The target is a polymerase nucleotidyl transferase domain-containing protein from Thermodesulfobacteriota.

Target sequence: MVTTHMTDIVHEFKQAVAAKYTVTDMWLFGSNARGDATEESDIDIFLQLADLTKDMEQDVYNMAYDLELKYDCLIDVILLSDAVVKTHSNHLPIYRNILREGVRL

Starting nanobody, numbered sequentially along the chain: QVQLVESGGGVVQPGRSLRLSCAASGSFFVLVKMGWYRQAPGKQRELVASIRISRGRTNYADSVKGRFTISRDNSKNTMYLQMNSLKPEDTAVYYCYAEYLVPPSEGRLALVDYWGQGTQVTVSS

Modelled complex:
């Protein structure tokens, strides 16, 4: 139970969002992705949706909040649209300290 | 590419206030968290305050709770630290810190940290 607690939360969040919106990509990052998280650590999630409006953004944040209350945890969601992700360049090879990578969900 | 420039440090008497600013420029990536760290002579750099960008959640060191307030403006390119009721123990170099996320490409997602040069705050009689 406890060893899968974070996994259950993340899967429940993914299911809730995917039921309403087109999810293009989702990643766990931060200490939970590296496996050195504590119980006080945030669950850091990157979420990419095909489209993103302010109403959708608020709705996704509310889904995260509901899970925080249900599981007594902290969830931090970074939410971007496909369009915004497309405009960013891949500069990963240029940066020396890009060792804090995420895990795709 | 990202540059963080602190300002607002100085020498003040105990009980007085200072406001630090941190201006961020050159963002290719997604800002996820900003904060202030400080380092007194002979001590480790420690977190003072942080703010997460997505929902504005703040975190404070116990030693500054109730006296310091972190905020950022509506443009989201400048962060502030309002420091009230300053004590000699607050004397340190204060560093602006920012954490950026590099959106996924070629099967990778990564975080990159940036630090300012620091600004001196001295609280003395």
């Amino acid at each position: 139970m406890v060893t899968t607690h974070m996994t259950d939360i993340v899967h429940e969040f993914k299911q809730a969002v995917a039921a309403k919106y087109t999810v293009t990509d989702m990643w766990l990052f931060g200490s939970n992705a590296r496996g050195d998280a504590t119980e006080e650590s945030d669950i850091d999630i990157f979420l990419q949706l095909a489209d993103l409006t302010k109403d959708m953004e608020q709705d996704v944040y509310n889904m995260a909040y509901d899970l925080e209350l249900k599981y007594d945890c902290l969830i931090d969601v970074i939410l971007l649209s496909d369009a915004v992700v497309k405009t960013h360049s891949n500069h990963l090879p240029i940066y020396r300290n890009i060792l804090r990578e995420g895990v795709r969900l | 590419q990202v540059q963080l420039v602190e300002s607002g440090g100085g020498v003040v008497q105990p009980g007085r206030s200072l406001r630090l600013s941190c201006a961020a420029s050159g963002s290719f990536f997604v800002l996820v968290k900003m904060g202030w760290y400080r380092q007194a002579p002979g001590k480790q750099r420690e977190l003072v305050a942080s703010i997460r960008i997505s929902r504005g959640r703040t975190n404070y060191a116990d030693s500054v709770k109730g006296r310091f307030t972190i905020s950022r403006d509506n443009s989201k390119n400048t962060m502030y630290l309002q420091m009230n009721s300053l004590k000699p123990e607050d004397t340190a170099v204060y560093y602006c810190y920012a954490e950026y996320l590099v959106p996924p490409s070629e099967g990778r997602l990564a975080l990159v940290d940036y630090w300012g040069q620091g600004t001196q705050v001295t609280v003395s009689s």

All structures here are computer models, and all binding effects are predicted from them rather than measured.

## Round 1: V30L/R55G

Compared with the starting design, our first baseline, the binder carrying V30L/R55G shows a predicted loss of affinity. In CDR1, position 30 trades target H88 for L80. In CDR2, glycine gives up R55's salt bridge to target E68 and hydrogen bond to the I75 backbone. Those losses are a plausible cause, though neither mutation is tested alone.

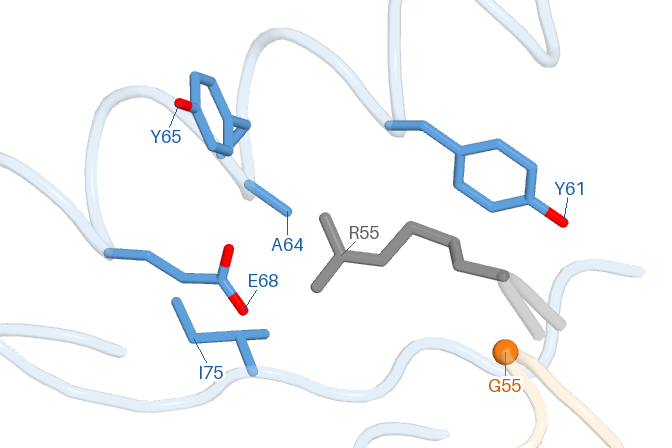
R55G, with the old side chain gray, the new residue orange, and target residues including E68 and I75 blue. The close-ups each come from a single predicted structure, whose polar contacts are dashed; the description keeps to bonds found in a majority of the models.

## Round 2: R108Y

Incorporating R108Y is predicted to leave affinity about the same. This CDR3 position exchanges a salt bridge with target E101 for packing against R100, and nearby backbone hydrogen bonds rearrange. The new contacts may offset the old, and the baseline stays.

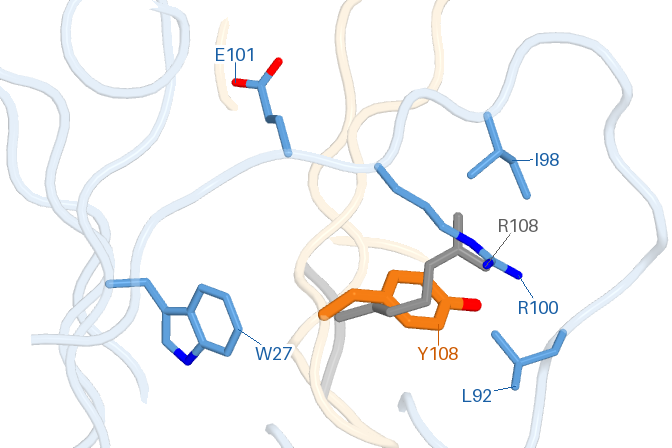
R108Y beside target R100 and E101.

## Round 3: R52K

R52K is classified as affinity-neutral in the prediction. In CDR2, lysine keeps the salt bridges to target D42 and D44 but loses the one to D76, while binder R57 gains one to E68. Either positive side chain seems to suit this acidic patch; the baseline keeps arginine.

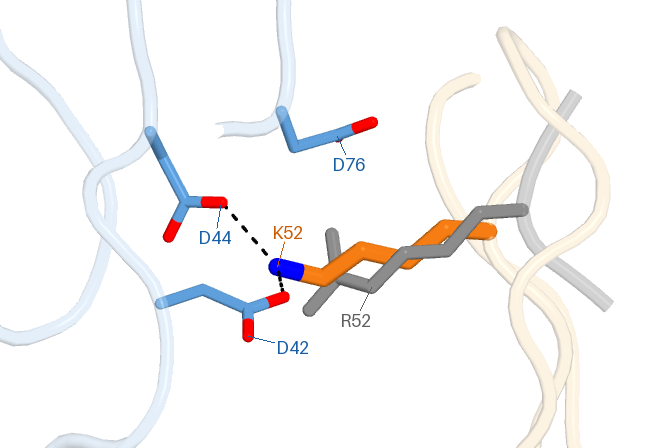
R52K with target D42, D44 and D76.

## Round 4: S105E

The predicted outcome of S105E for target engagement is essentially no change. Serine in CDR3 only grazes target L92, and glutamate only grazes S89, N90 and H91. With so little contact, the added charge probably matters little, and it is not kept.

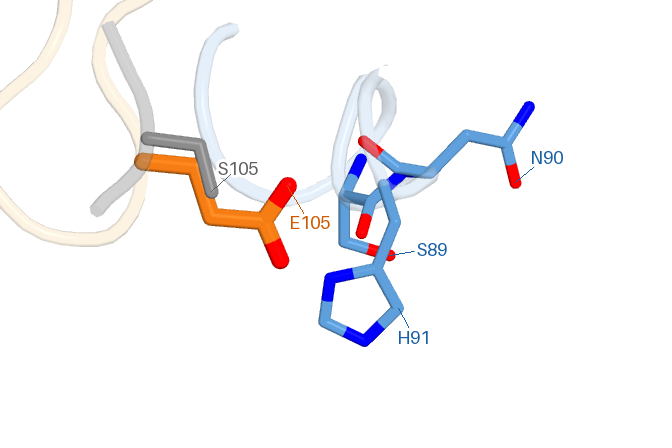
S105E near target S89, N90 and H91.

## Round 5: P104S/E106Y

Relative to the baseline, the binder carrying P104S/E106Y shows a large predicted loss of affinity. In the baseline's CDR3, P104 rests against target W27 and F46, while E106 has no lasting contact. The variant cannot be placed reliably, so its contacts are unknown. Losing proline's rigid, nonpolar ring is a possible cause.

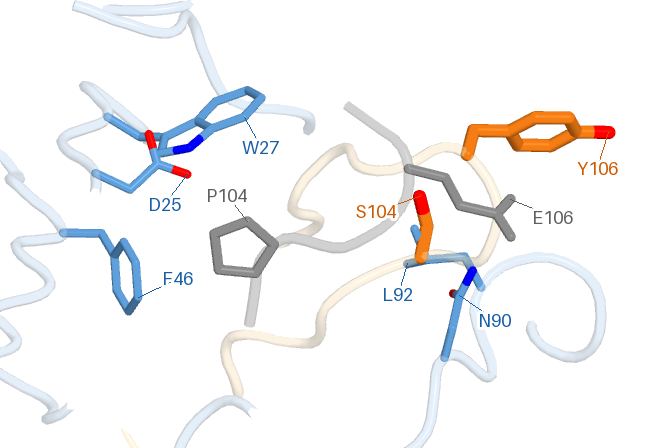
P104S/E106Y laid onto the earlier pose, with target W27, F46, N90 and L92.

## Round 6: Y114I

Incorporating Y114I is expected to boost affinity. Neither residue at this position, at the end of CDR3, contacts the target consistently, so direct contacts do not explain the gain. The effect may be indirect, since binder F28 now packs against target V84 and H88. Y114I enters the baseline.

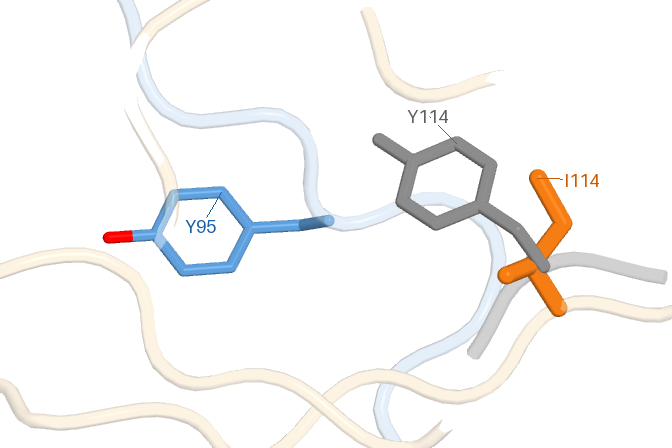
Y114I with target Y95.

## Round 7: E99Y/G107W

The prediction classifies E99Y/G107W as affinity-reducing. In CDR3, binder E99 lies against target L99, whereas tyrosine only brushes F29, G30 and R34. Position 107 hardly reaches target W27 with either residue. Binder D113 also loses its backbone hydrogen bond to target N97. The two large rings appear to add bulk without useful packing.

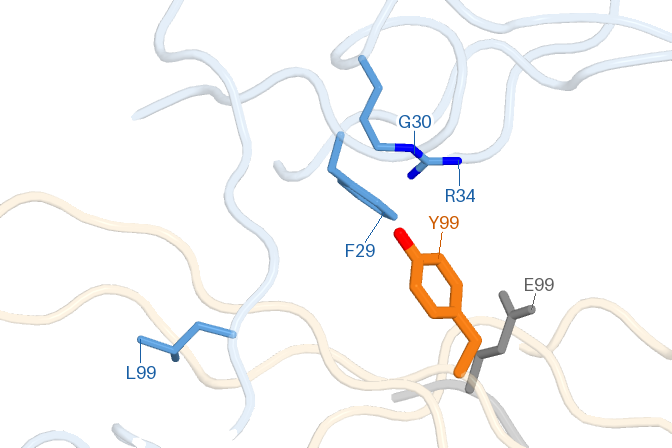
E99Y with target F29, G30, R34 and L99.

## Round 8: P104I/R108G

For P104I/R108G, the modelled outcome is a large loss of binding. The binder shifts, and position 104 leaves target W27 and F46 for Y95, I98 and R100. Glycine at 108 forfeits the salt bridge to target E101 and the packing on Y95. This pair alone cannot tell us which change matters more.

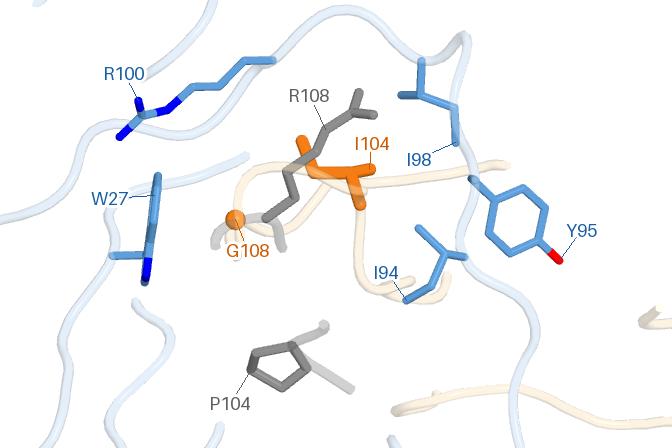
P104I/R108G with the old binder laid onto the new pose, near target W27, Y95, I98 and R100.

## Round 9: P104I

Against the baseline, P104I alone shows a large drop in predicted affinity. The binder again moves, and isoleucine meets target E101 instead of W27 and F46. Replacing proline is therefore enough for a large loss. Since isoleucine is also nonpolar, proline probably contributes shape, holding the loop against the two aromatic rings.

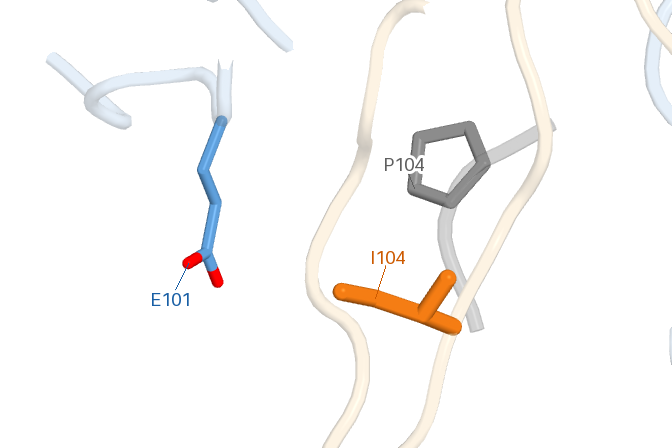
P104I near target E101, with the old binder laid onto the new pose.

## Round 10: S27P/V112T

Incorporating S27P/V112T is not expected to alter affinity appreciably. Position 27 in CDR1 has no stable contact before or after. In CDR3, threonine packs against target N97 as valine does, consistent with their similar shapes. Neither mutation is carried forward.

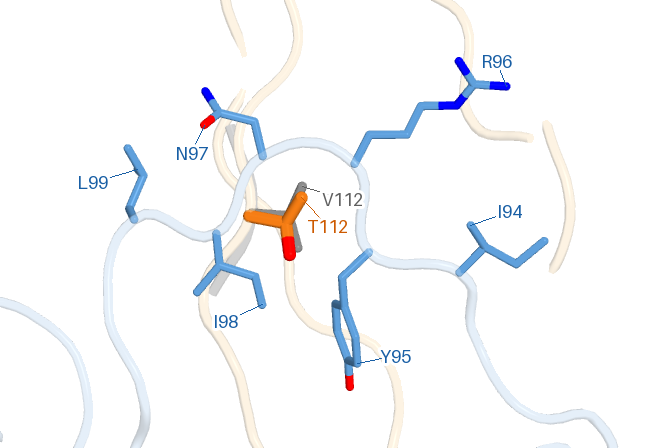
V112T beside target N97 and its neighbors.

## Round 11: L31D

The computed classification of L31D is affinity-reducing. Both leucine and aspartate barely reach target I78, but the binder's neighboring F28 loses target V84 and H88, and its V30 loses L80. A charge here may unsettle the nonpolar packing of CDR1, outweighing new salt bridges from binder E99 and D113 to target R100.

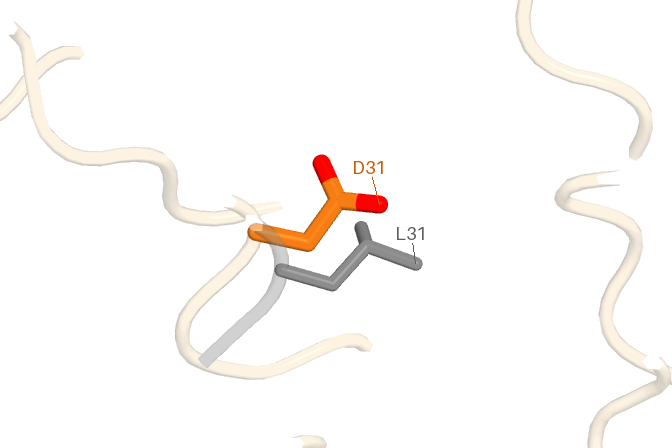
L31D, with no target residue close enough to be drawn.

## Round 12: L109F/L111I

The predicted result of L109F/L111I is weaker engagement. In CDR3, phenylalanine at 109 still touches target W27, F29 and F46 but loses the backbone hydrogen bond to G102. Isoleucine at 111 keeps target F29 and the backbone bond to L99, but loses packing on L99 and the backbone bond to R100. The altered shapes may pull the two backbones apart.

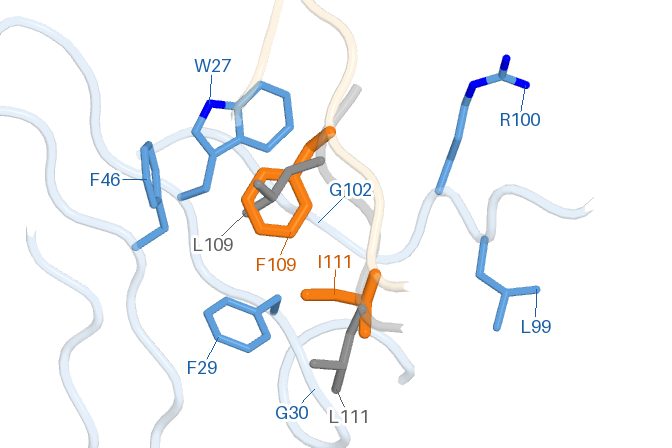
L109F/L111I with target W27, F29, F46, L99, R100 and G102.

## Round 13: F28Y

Compared with the baseline, the binder carrying F28Y shows about the same predicted affinity. Tyrosine keeps the contact with target H88 and gives up V84. This site seems to tolerate a hydroxyl on the ring, but phenylalanine stays.

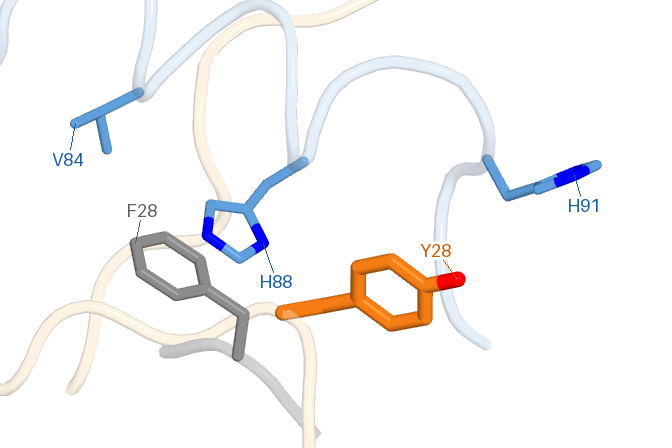
F28Y with target V84, H88 and H91.

## Round 14: L101Y

Incorporating L101Y is predicted to reduce affinity. In CDR3, leucine sits against target F29, F46 and I78. Tyrosine keeps the two aromatic partners but loses I78, and the binder shifts, taking its F28 off target V84 and H88. The larger, more polar side chain probably fits this hydrophobic patch poorly.

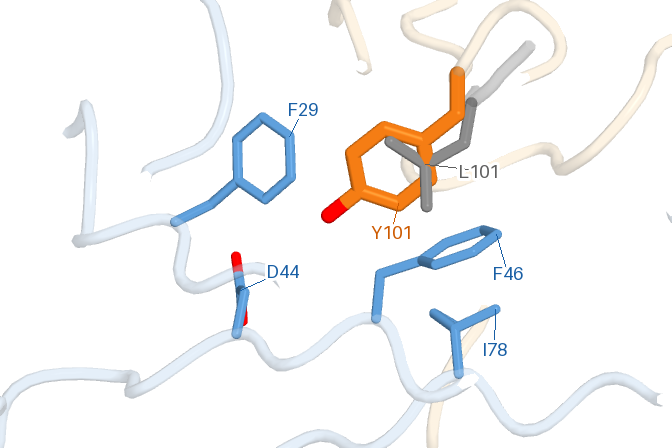
L101Y with target F29, D44, F46 and I78.

## Round 15: L101P

L101P is classified as strongly affinity-reducing in the model. Proline retains target F46 and I78 but loses F29, and the binder again changes position. Its short ring and constrained backbone may both be at fault. With round 14, this suggests that position 101 needs to reach all three partners.

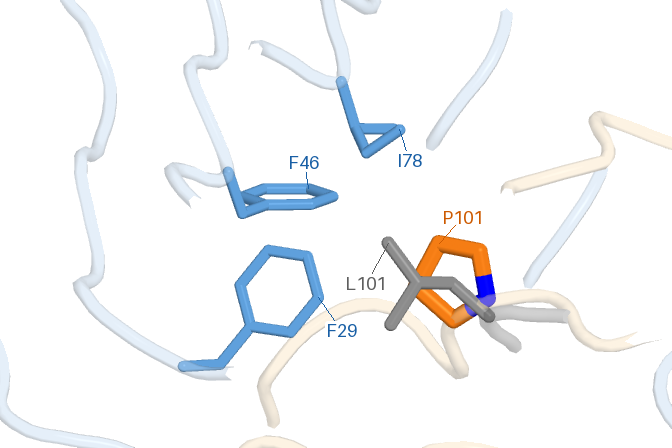
L101P with target F29, F46 and I78.

## Round 16: S54Y/L111W

The computed outcome of S54Y/L111W is a loss of binding. In CDR2, tyrosine replaces serine's hydrogen bond to target D76 with packing on Y61 and D76. Tryptophan at 111 spreads over target F29, G30, A33, R34, R100 and E101, but loses both the packing and the backbone bond to L99. Broader contact apparently fails to replace the lost interactions, though either mutation could be responsible.

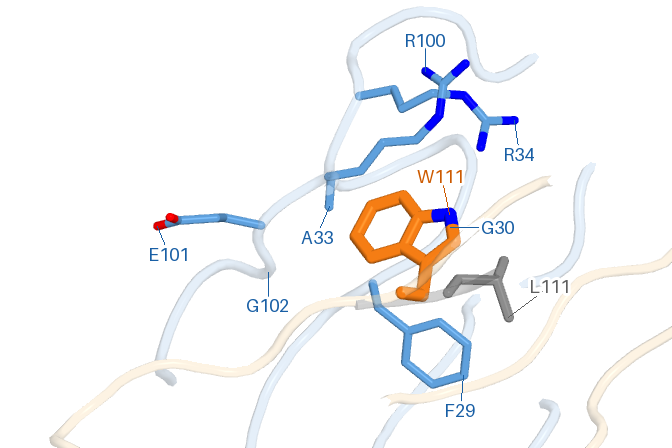
L111W with target F29, G30, A33, R34, L99, R100 and E101.

## Round 17: L109F

Relative to the baseline, L109F alone lowers predicted affinity. This time the backbone bond to target G102 survives, as does packing on W27 and F46, but contact with target F29 is lost. Both L109F variants fare worse despite losing different contacts, suggesting that leucine fits this aromatic cluster better than a rigid ring does.

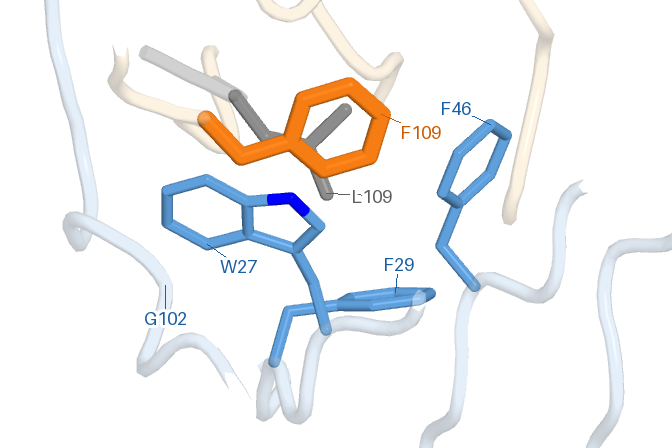
L109F with target W27, F29, F46 and G102.

## Round 18: L101I/V112R

Incorporating L101I/V112R is predicted to raise affinity. Isoleucine preserves the packing on target F29, F46 and I78, while the longer arginine keeps N97 and adds I98. Binder F28 also gains target L80, and binder R108 and A110 pack against E101. Neither mutation can be credited separately, and both enter the baseline.

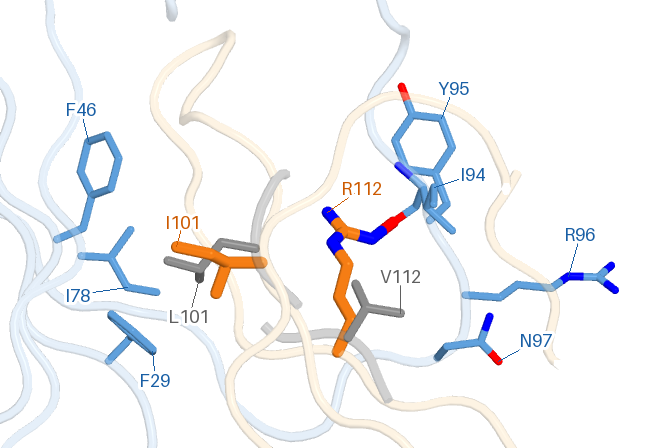
L101I/V112R with target F29, F46, I78 and N97.

## Round 19: F28Y/L111V

The prediction classifies F28Y/L111V as strongly affinity-reducing. The binder shifts, and tyrosine keeps target H88 but exchanges L80 and V84 for H91. The shorter valine keeps target F29 and packs on R100, but loses G30 and L99, including the backbone bond to L99. F28Y was neutral on the previous baseline, which points toward L111V without isolating it.

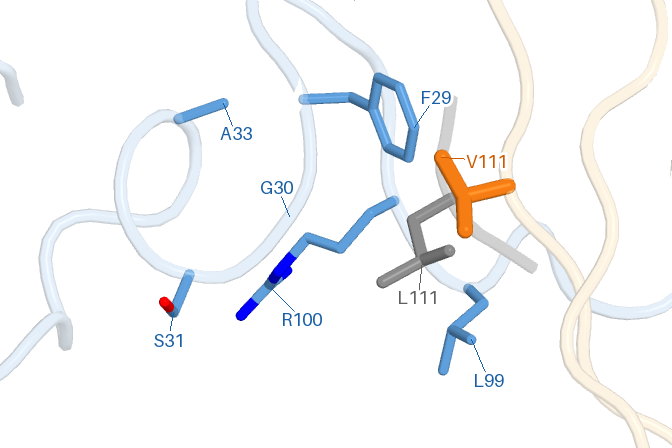
L111V with target F29, G30, L99 and R100.

## What the target wants from a binder

The best design is the round 18 baseline, L101I/V112R/Y114I, predicted to bind far better than the starting nanobody.

Final sequence: QVQLVESGGGVVQPGRSLRLSCAASGSFFVLVKMGWYRQAPGKQRELVASIRISRGRTNYADSVKGRFTISRDNSKNTMYLQMNSLKPEDTAVYYCYAEYIVPPSEGRLALRDIWGQGTQVTVSS

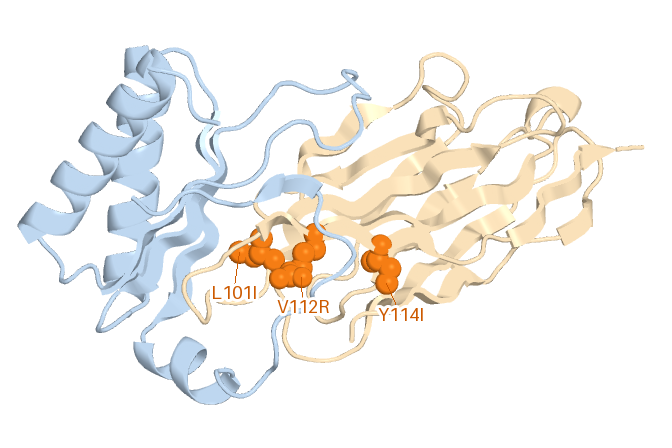
The final complex, with the target pale blue, the binder pale orange and side chains that differ from the start as orange spheres.

The predictions favor compact, nonpolar CDR3 side chains on the target's W27, F29, F46 and I78: proline at binder position 104, leucine at 109, and isoleucine or leucine at 101. They also favor leucine at 111, whose backbone pairs with target L99 and R100, although its replacements were tested only alongside other mutations.

Around this core, the favored design has an aromatic residue at 28 against target L80, V84 and H88, arginine at 112 against N97 and I98, and isoleucine at 114, which seems to act indirectly. Its CDR2 meets the target's acidic D42, D44, E68 and D76 with positive residues at 52, 55 and 57 and a hydrogen-bonding serine at 54.

The predictions argue against replacing P104, putting an aromatic ring at 101 or 109, or introducing proline at 101 or aspartate at 31. Throughout the core, a close fit appears to count for more than added bulk.